# Fitting an antibody to the PID domain of APBB1

How can one antibody satisfy charged side chains, exposed hydrophobic groups and a stretch of backbone all at once? That was the problem posed by a site on the PID domain of human amyloid beta precursor protein binding family B member 1 (APBB1), where helices lie beside a beta strand.

Target sequence: FAVRSLGWVEMTEEELAPGRSSVAVNNCIRQLSYHKNNLHDPMSGGWGEGKDLLLQLEDETLKLVEPQSQALLHAQPIISIRVWGVGRDSGRERDFAYVARDKLTQMLKCHVFRCEAPAKNIATSLHEICSKIMAERRNA

Starting antibody variable domains: VH: EVQLVESGAEVKKPGSSVKVSCKASGYTFDLDIMHWVRQAPGQGLEWMGGILPARGKAYYAQKFQGRVTITADESTSTAYMELSSLRSEDTAVYYCARKPIEFPSGMDVWGQGTTVTVSS VL: QSALTQPASVSGSLGQSVTISCTGTSSDVGYLIYVSWYQQHPGKAPNLMIYETDRLPGVSNRFSGSKSGNTASLTISGLQAEDEADYYCSSLLDLNRLVFGGGTKLTVL

Computed backbone of the complex, before any changes:
Amino acid sequence: FAVRSLGWVEMTEEELAPGRSSVAVNNCIRQLSYHKNNLHDPMSGGWGEGKDLLLQLEDETLKLVEPQSQALLHAQPIISIRVWGVGRDSGRERDFAYVARDKLTQMLKCHVFRCEAPAKNIATSLHEICSKIMAERRNA
Amino acid sequence: EVQLVESGAEVKKPGSSVKVSCKASGYTFDLDIMHWVRQAPGQGLEWMGGILPARGKAYYAQKFQGRVTITADESTSTAYMELSSLRSEDTAVYYCARKPIEFPSGMDVWGQGTTVTVSS
Amino acid sequence: QSALTQPASVSGSLGQSVTISCTGTSSDVGYLIYVSWYQQHPGKAPNLMIYETDRLPGVSNRFSGSKSGNTASLTISGLQAEDEADYYCSSLLDLNRLVFGGGTKLTVL
């Protein structure tokens, strides 16, 4: 998946509660989609705001890859992803987000991306991968 | 406000088919699994199958494989369940219920139920 | 019947606690994965109360869920008359497929 990072927003555990996370993730998408100059954390692995990336779902991992060199910039184990979302407002169907705890800071970060194709394609692919992981672990 | 509204009650003869509709409002239809659950009079809940509309992929309980067809129409935000070769034991209330895929949850929104009666 | 076993009925007096069990009974279910609890009053659709151990918004803290091995439990403390209902557990087979328990009728004495 070809994407551009829009940066990230900090979230709280309360925002991830059942029945709240969809609204909270979409608020993060809104915050980063409407700003021309998004604020972002110093880059981990060089994949912060404005970076064009390949988002790959393989080896039970969400990988952020540099398009030209194929260098791995970030690897997010799919099991460590708390929630994800697609922009629900009109005109944001190309925005994808996932939430994971930062290993260094222990901060919950909502990472937002502008996709070249409809973001639902990432969301559905991620769902099917999670379902396969769950089915395999149940049988192991 | 998220709502699921099902089609009206139906009376059917054995050997016929029934198609129940479930219209969604107040959320993005294509990214949630629409499940179908039935409940015969005085009996428990029984999962029949579900569909992820964004992929058009349906999943079926083994018991209903071959008799049930689950479809979705994204343009109308409506899911359908069609059960063929009806028998008297198919008399039940048929619920639609959605399960989000974007976060861990059970079926958090349910339709009001559709009563299907199969009698000669 | 179902791949999940629940007692057919349980009862308790007002103010007491009751526990409803849900046990995996087939190789298709194995260990219980992502257990949910639903409450159903007569003539109404089921209502999701608990996902794993998390209560849904608006659900009283008198309701709690736990899981150990292939058995999940719903505990209702401080029983009230409105708690009289049918209760169902469910377990995911994967993120697209699930099974229900047979259901438990709770009677408040």

Structures and outcomes were computed rather than measured, with each effect reflecting a model's assessment of the interface. Each variant was made from and compared with the reference, the best design up to that point. Numbering is sequential along each chain, and residues without a heavy-chain or light-chain label belong to the target.

Variant 1 changed heavy-chain isoleucine 33 to serine and glutamate 102 to valine, plus light-chain valine 29 to tyrosine and aspartate 94 to valine. The isoleucine had touched His127, while the glutamate hydrogen-bonded to the Trp84 and Val86 backbones and paired with Arg88. The light-chain residues had made only glancing contacts. Predicted binding was far weaker. No reliable pose emerged to show which mutation was responsible.

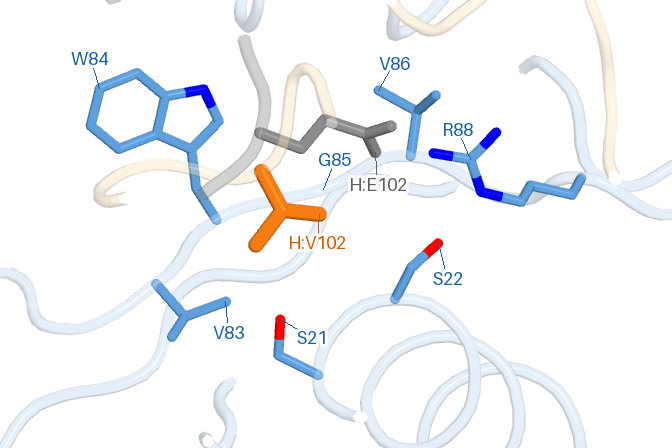
Heavy-chain glutamate 102 to valine near Trp84, Val86 and Arg88, with the old side chain gray, the new one orange and target residues blue. Dashes in these pictures mark polar contacts in a single prediction; the text follows the consensus of the predictions, so the two can differ.

Variant 2 changed light-chain leucine 92 to serine and aspartate 94 to tryptophan. The leucine had rested on Met134, which the aspartate only grazed. Predicted binding was essentially unchanged, and the starting design remained the reference. The serine lost contact, while the tryptophan reached Trp84, His127, Cys130, Ser131 and Met134. The pose shifted and heavy-chain bonds to Trp84 and Glu128 broke, possibly cancelling the added packing.

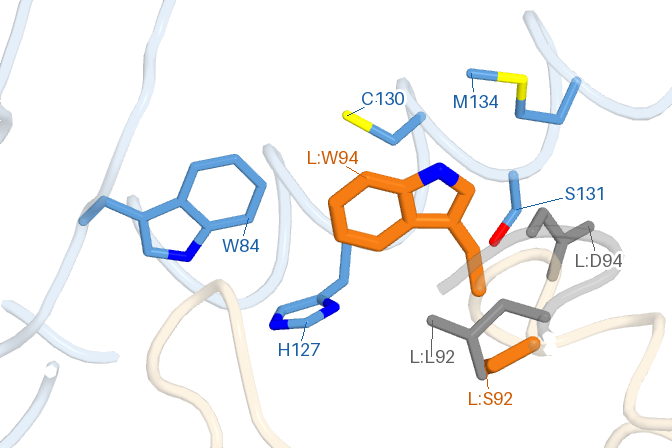
Light-chain aspartate 94 to tryptophan and leucine 92 to serine near Trp84, His127 and Met134, with the old binder overlaid on the new pose.

Variant 3 combined heavy-chain threonine 28 to glutamate with light-chain valine 29 to tyrosine and leucine 95 to alanine. The first two had been peripheral, whereas the leucine covered His127, Cys130, Ser131 and Met134. The set was expected to reduce affinity. Although the glutamate paired with Lys120, the alanine lost both Met134 and a backbone hydrogen bond to Ser131, a plausible source of the cost.

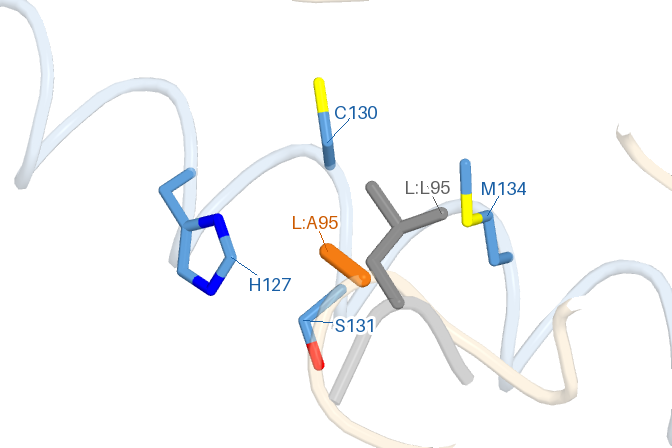
Light-chain leucine 95 to alanine beside His127, Cys130, Ser131 and Met134.

Variant 4 changed heavy-chain arginine 55 to asparagine and isoleucine 101 to histidine, plus light-chain leucine 95 to histidine. The arginine had formed a salt bridge with Glu128, and the other two had lain against His127. It scored below the reference. In a shifted pose, heavy-chain His101 moved to Val83 and Trp84, light-chain His95 added a hydrogen bond to His127, and the asparagine reached only Thr124. The new polar contacts may not have repaid the cost of shedding water.

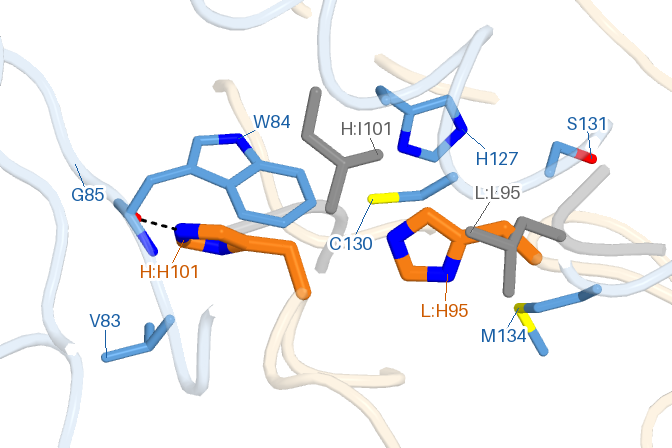
Light-chain leucine 95 to histidine and heavy-chain isoleucine 101 to histidine near Trp84, His127 and Met134.

Variant 5 changed heavy-chain phenylalanine 103 to glutamine and light-chain aspartate 54 to serine. The ring had touched Ser22 and Val83, and the aspartate Pro18. The pair scored about level with the reference and was not kept. Glutamine hydrogen-bonded to Ser21 and the Ser22 backbone, while the new serine stayed on Pro18. Polar contacts apparently could substitute for ring packing here.

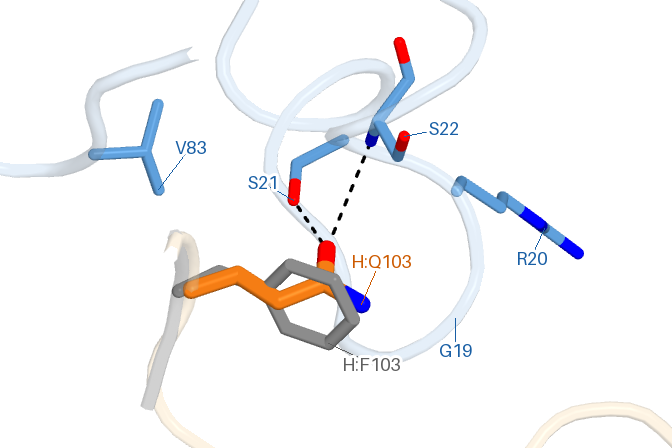
Heavy-chain phenylalanine 103 to glutamine near Ser21, Ser22 and Val83.

Variant 6 changed heavy-chain isoleucine 101 to leucine, glutamate 102 to asparagine and phenylalanine 103 to aspartate. This stretch had spanned His127, the Trp84 strand, Arg88 and Ser22. The result was a predicted loss. Leucine added contact with Trp84, and both polar residues made new hydrogen bonds around Ser21. However, asparagine replaced the backbone pairing with Trp84 and the Arg88 salt bridge with other hydrogen bonds, perhaps a poor exchange.

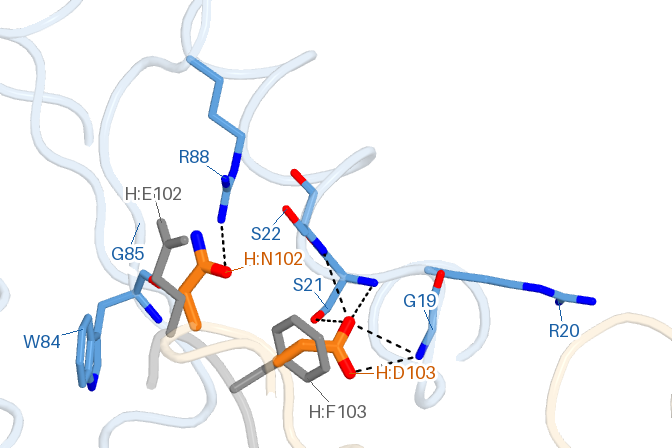
Heavy-chain glutamate 102 to asparagine and phenylalanine 103 to aspartate near Ser21, Trp84 and Arg88.

Variant 7 joined heavy-chain glutamate 102 to histidine with light-chain arginine 55 to phenylalanine and asparagine 96 to tyrosine. The glutamate had held Trp84 and Arg88, the arginine had brushed Pro18, and the asparagine had hydrogen-bonded to His127 and Ser131. These mutations were predicted to destabilize the complex severely. The model could not place the antibody reliably, so crowding by the new rings was only a possibility.

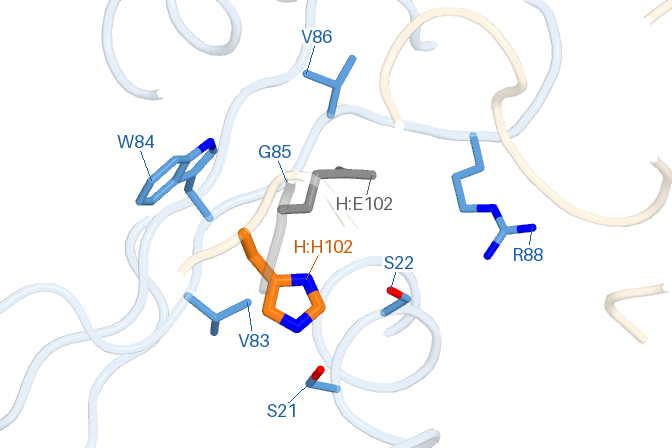
Heavy-chain glutamate 102 to histidine near Trp84, Gly85 and Arg88.

Variant 8 changed heavy-chain glutamate 102 to glycine and serine 105 to isoleucine, plus light-chain isoleucine 33 to tyrosine. The glutamate had engaged Trp84 and Arg88, the serine had lacked a steady partner, and the isoleucine had touched Met134 and Arg138. Predicted binding was stronger, making this the new reference. Glycine kept the Trp84 backbone bond, tyrosine kept its predecessor's partners, and the new isoleucine grazed Gly19. Heavy-chain Ile101 gained Ala123, and heavy-chain Phe103 gained Ser21 and Val25. Flexible glycine may have let its neighbors settle closer, although its effect was not isolated.

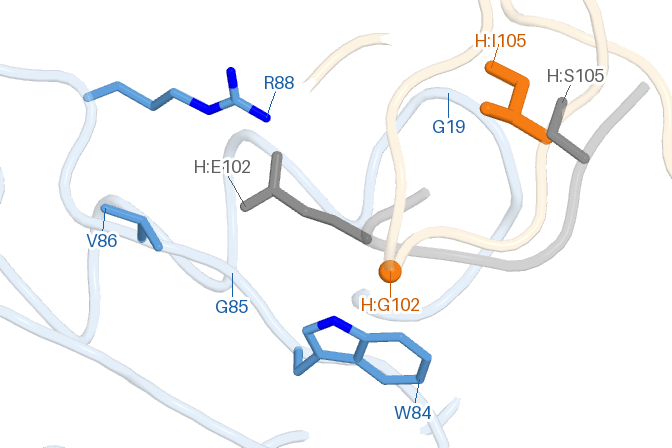
Heavy-chain glutamate 102 to glycine and serine 105 to isoleucine near Gly19, Trp84 and Arg88.

Variant 9 changed heavy-chain glycine 102 to tyrosine, plus light-chain valine 29 to tyrosine, leucine 95 to alanine and asparagine 96 to alanine. The glycine had bonded to Trp84, the valine had skimmed Arg138, and the other two had met the helix around His127. It scored far below the reference. There was no dependable pose, but adding bulk at the strand while trimming helix contacts could have hurt both patches.

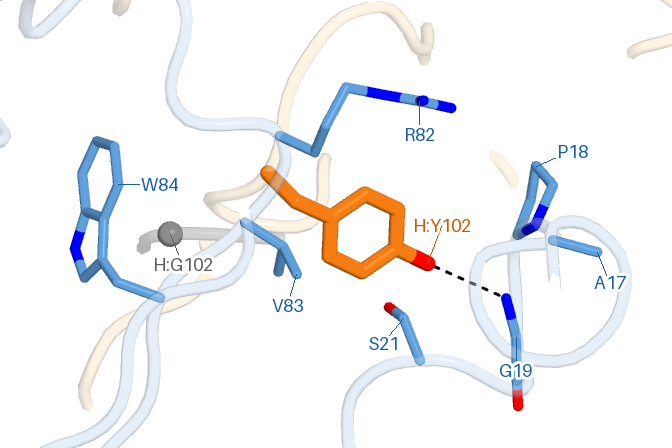
Heavy-chain glycine 102 to tyrosine near Pro18, Val83 and Trp84.

Variant 10 changed heavy-chain isoleucine 101 to leucine and glycine 102 to glutamate. The isoleucine had lain across Ala123, Thr124 and His127, beside the glycine's bond to Trp84. A large predicted loss followed. Glutamate regained the Arg88 salt bridge but lost the backbone bond, and leucine lost Thr124. The loop's fit seemed to matter more than this charge pair.

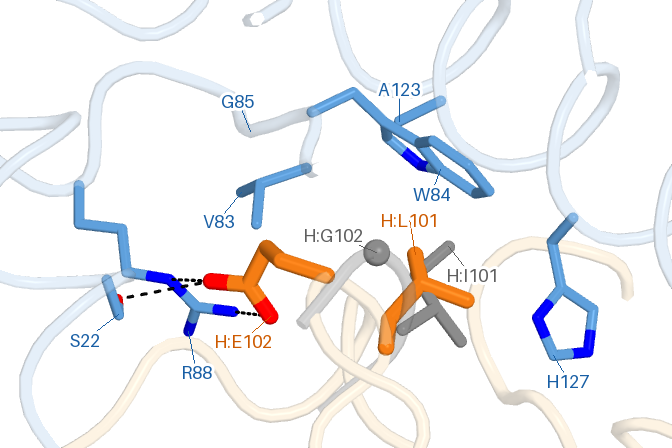
Heavy-chain isoleucine 101 to leucine and glycine 102 to glutamate near Trp84, Arg88 and His127.

Variant 11 changed heavy-chain threonine 28 to tyrosine and tyrosine 59 to histidine, plus light-chain leucine 56 to threonine and aspartate 94 to tyrosine. The original tyrosine had hydrogen-bonded to Glu128, while the others made marginal contacts. The combination was expected to reduce affinity sharply. Without a trustworthy pose, the cause remained unclear.

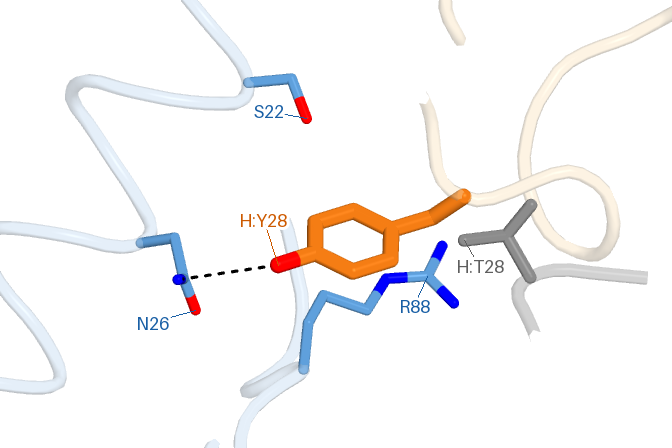
Heavy-chain threonine 28 to tyrosine near Ser22, Asn26 and Arg88.

Variant 12 changed heavy-chain phenylalanine 103 to glutamate, plus light-chain tyrosine 31 to arginine, aspartate 54 to lysine and leucine 56 to tyrosine. The phenylalanine had bridged the Ser22 region and the strand, the tyrosine had brushed Arg138, and the other two had bordered Pro18. A slight predicted gain made this the reference. Glutamate hydrogen-bonded to Ser22, the new arginine's backbone bonded to Arg138, lysine stayed on Pro18, and tyrosine met Gly19. Together these may have just outweighed the lost ring packing.

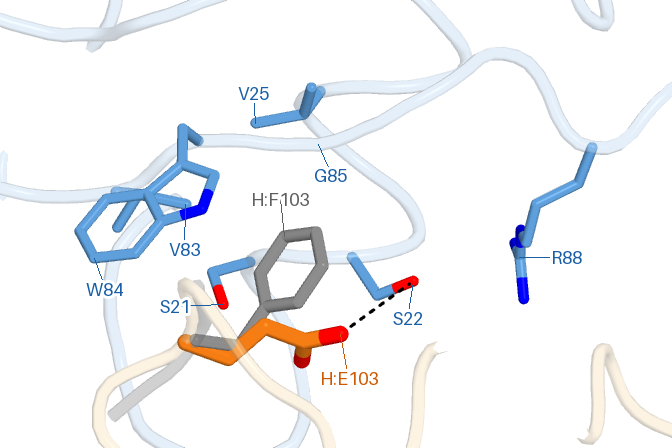
Heavy-chain phenylalanine 103 to glutamate near Ser21, Ser22, Trp84 and Arg88.

Variant 13 changed heavy-chain arginine 55 to tyrosine and light-chain asparagine 96 to valine. The arginine had rested on Thr124 and Glu128, and the asparagine had bonded to His127 and Ser131. Predicted binding was much weaker. The pose was uncertain, but valine's side chain cannot form hydrogen bonds, which may have contributed.

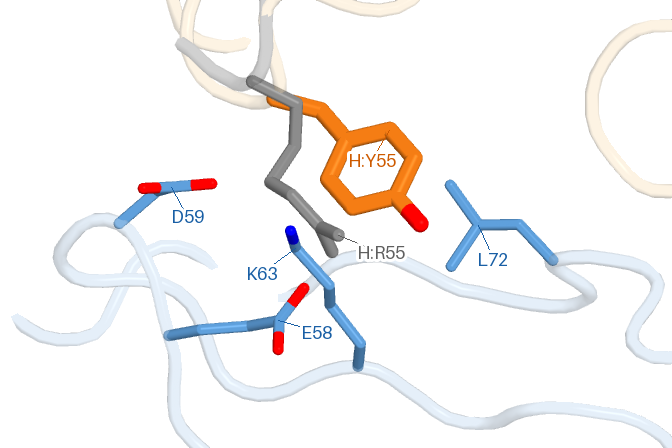
Heavy-chain arginine 55 to tyrosine near Glu58, Asp59, Lys63 and Leu72, with the old binder overlaid on the new pose.

Variant 14 changed light-chain proline 57 to valine and leucine 92 to glutamate. The proline had touched Gly19, and the leucine's backbone had bonded to Arg138. The pair was predicted to stabilize the complex slightly and was carried forward. Valine contacted Gly19 and Arg20 and formed a backbone hydrogen bond with Pro18, while glutamate only skimmed Met134 and Arg138. Replacing proline supplies a backbone NH, which probably enabled the new bond.

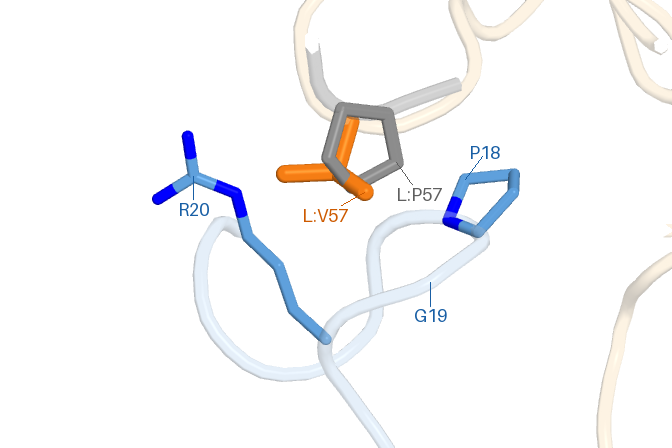
Light-chain proline 57 to valine beside Pro18, Gly19 and Arg20.

Variant 15 changed light-chain tyrosine 33 to glutamate and leucine 98 to threonine. The tyrosine had covered Met134 and Arg138, and the leucine had made no lasting contact. Predicted affinity hardly moved, so the reference stood. Glutamate retained only Met134, and threonine found no partner. New contacts elsewhere, with Thr124, His127 and Arg138, may have compensated.

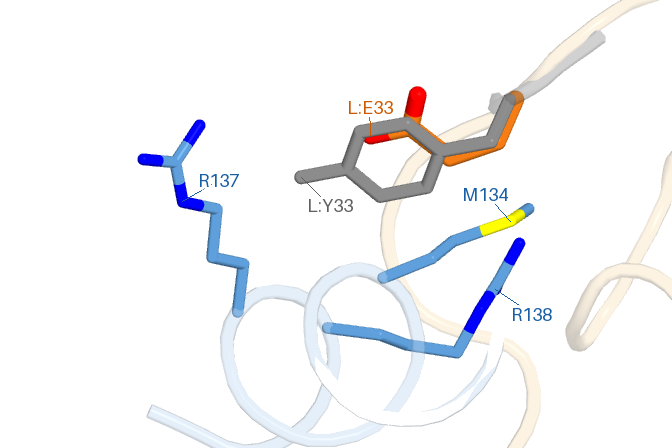
Light-chain tyrosine 33 to glutamate near Met134, Arg137 and Arg138.

The best design overall was variant 14, which also carried the mutations of variants 8 and 12. It scored far above the start, with a confidently predicted interface.

Final sequence: VH: EVQLVESGAEVKKPGSSVKVSCKASGYTFDLDIMHWVRQAPGQGLEWMGGILPARGKAYYAQKFQGRVTITADESTSTAYMELSSLRSEDTAVYYCARKPIGEPIGMDVWGQGTTVTVSS VL: QSALTQPASVSGSLGQSVTISCTGTSSDVGRLYYVSWYQQHPGKAPNLMIYETKRYVGVSNRFSGSKSGNTASLTISGLQAEDEADYYCSSELDLNRLVFGGGTKLTVL

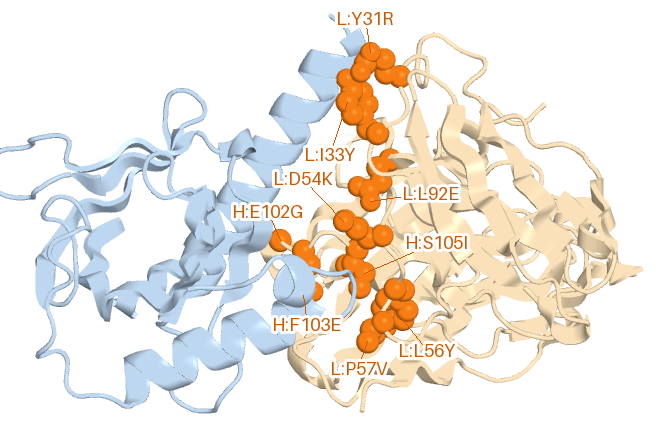
The final complex, with the target pale blue, the antibody pale orange and side chains that differ from the start as orange spheres.

For this target, the predictions favored hydrophobic packing on the His127 helix, flanked by polar contacts. Heavy-chain Ile101 and light-chain Leu95 supplied the packing, light-chain Asn96 bonded to His127 and Ser131, and heavy-chain Arg55 and Tyr59 met Glu128. Every variant that replaced one of these scored lower, though always alongside other mutations.

Elsewhere, the predictions favored backbone pairing: glycine at heavy-chain 102 against Trp84 and, more tentatively, valine rather than proline at light-chain 57 against Pro18. Heavy-chain 103 accepted glutamine or glutamate, with the final glutamate reaching Ser21, Ser22 and Arg88. The modelled results argued against bulk at heavy-chain 102, trimming the side chains that grip the helix, and giving up a close loop fit for an extra salt bridge.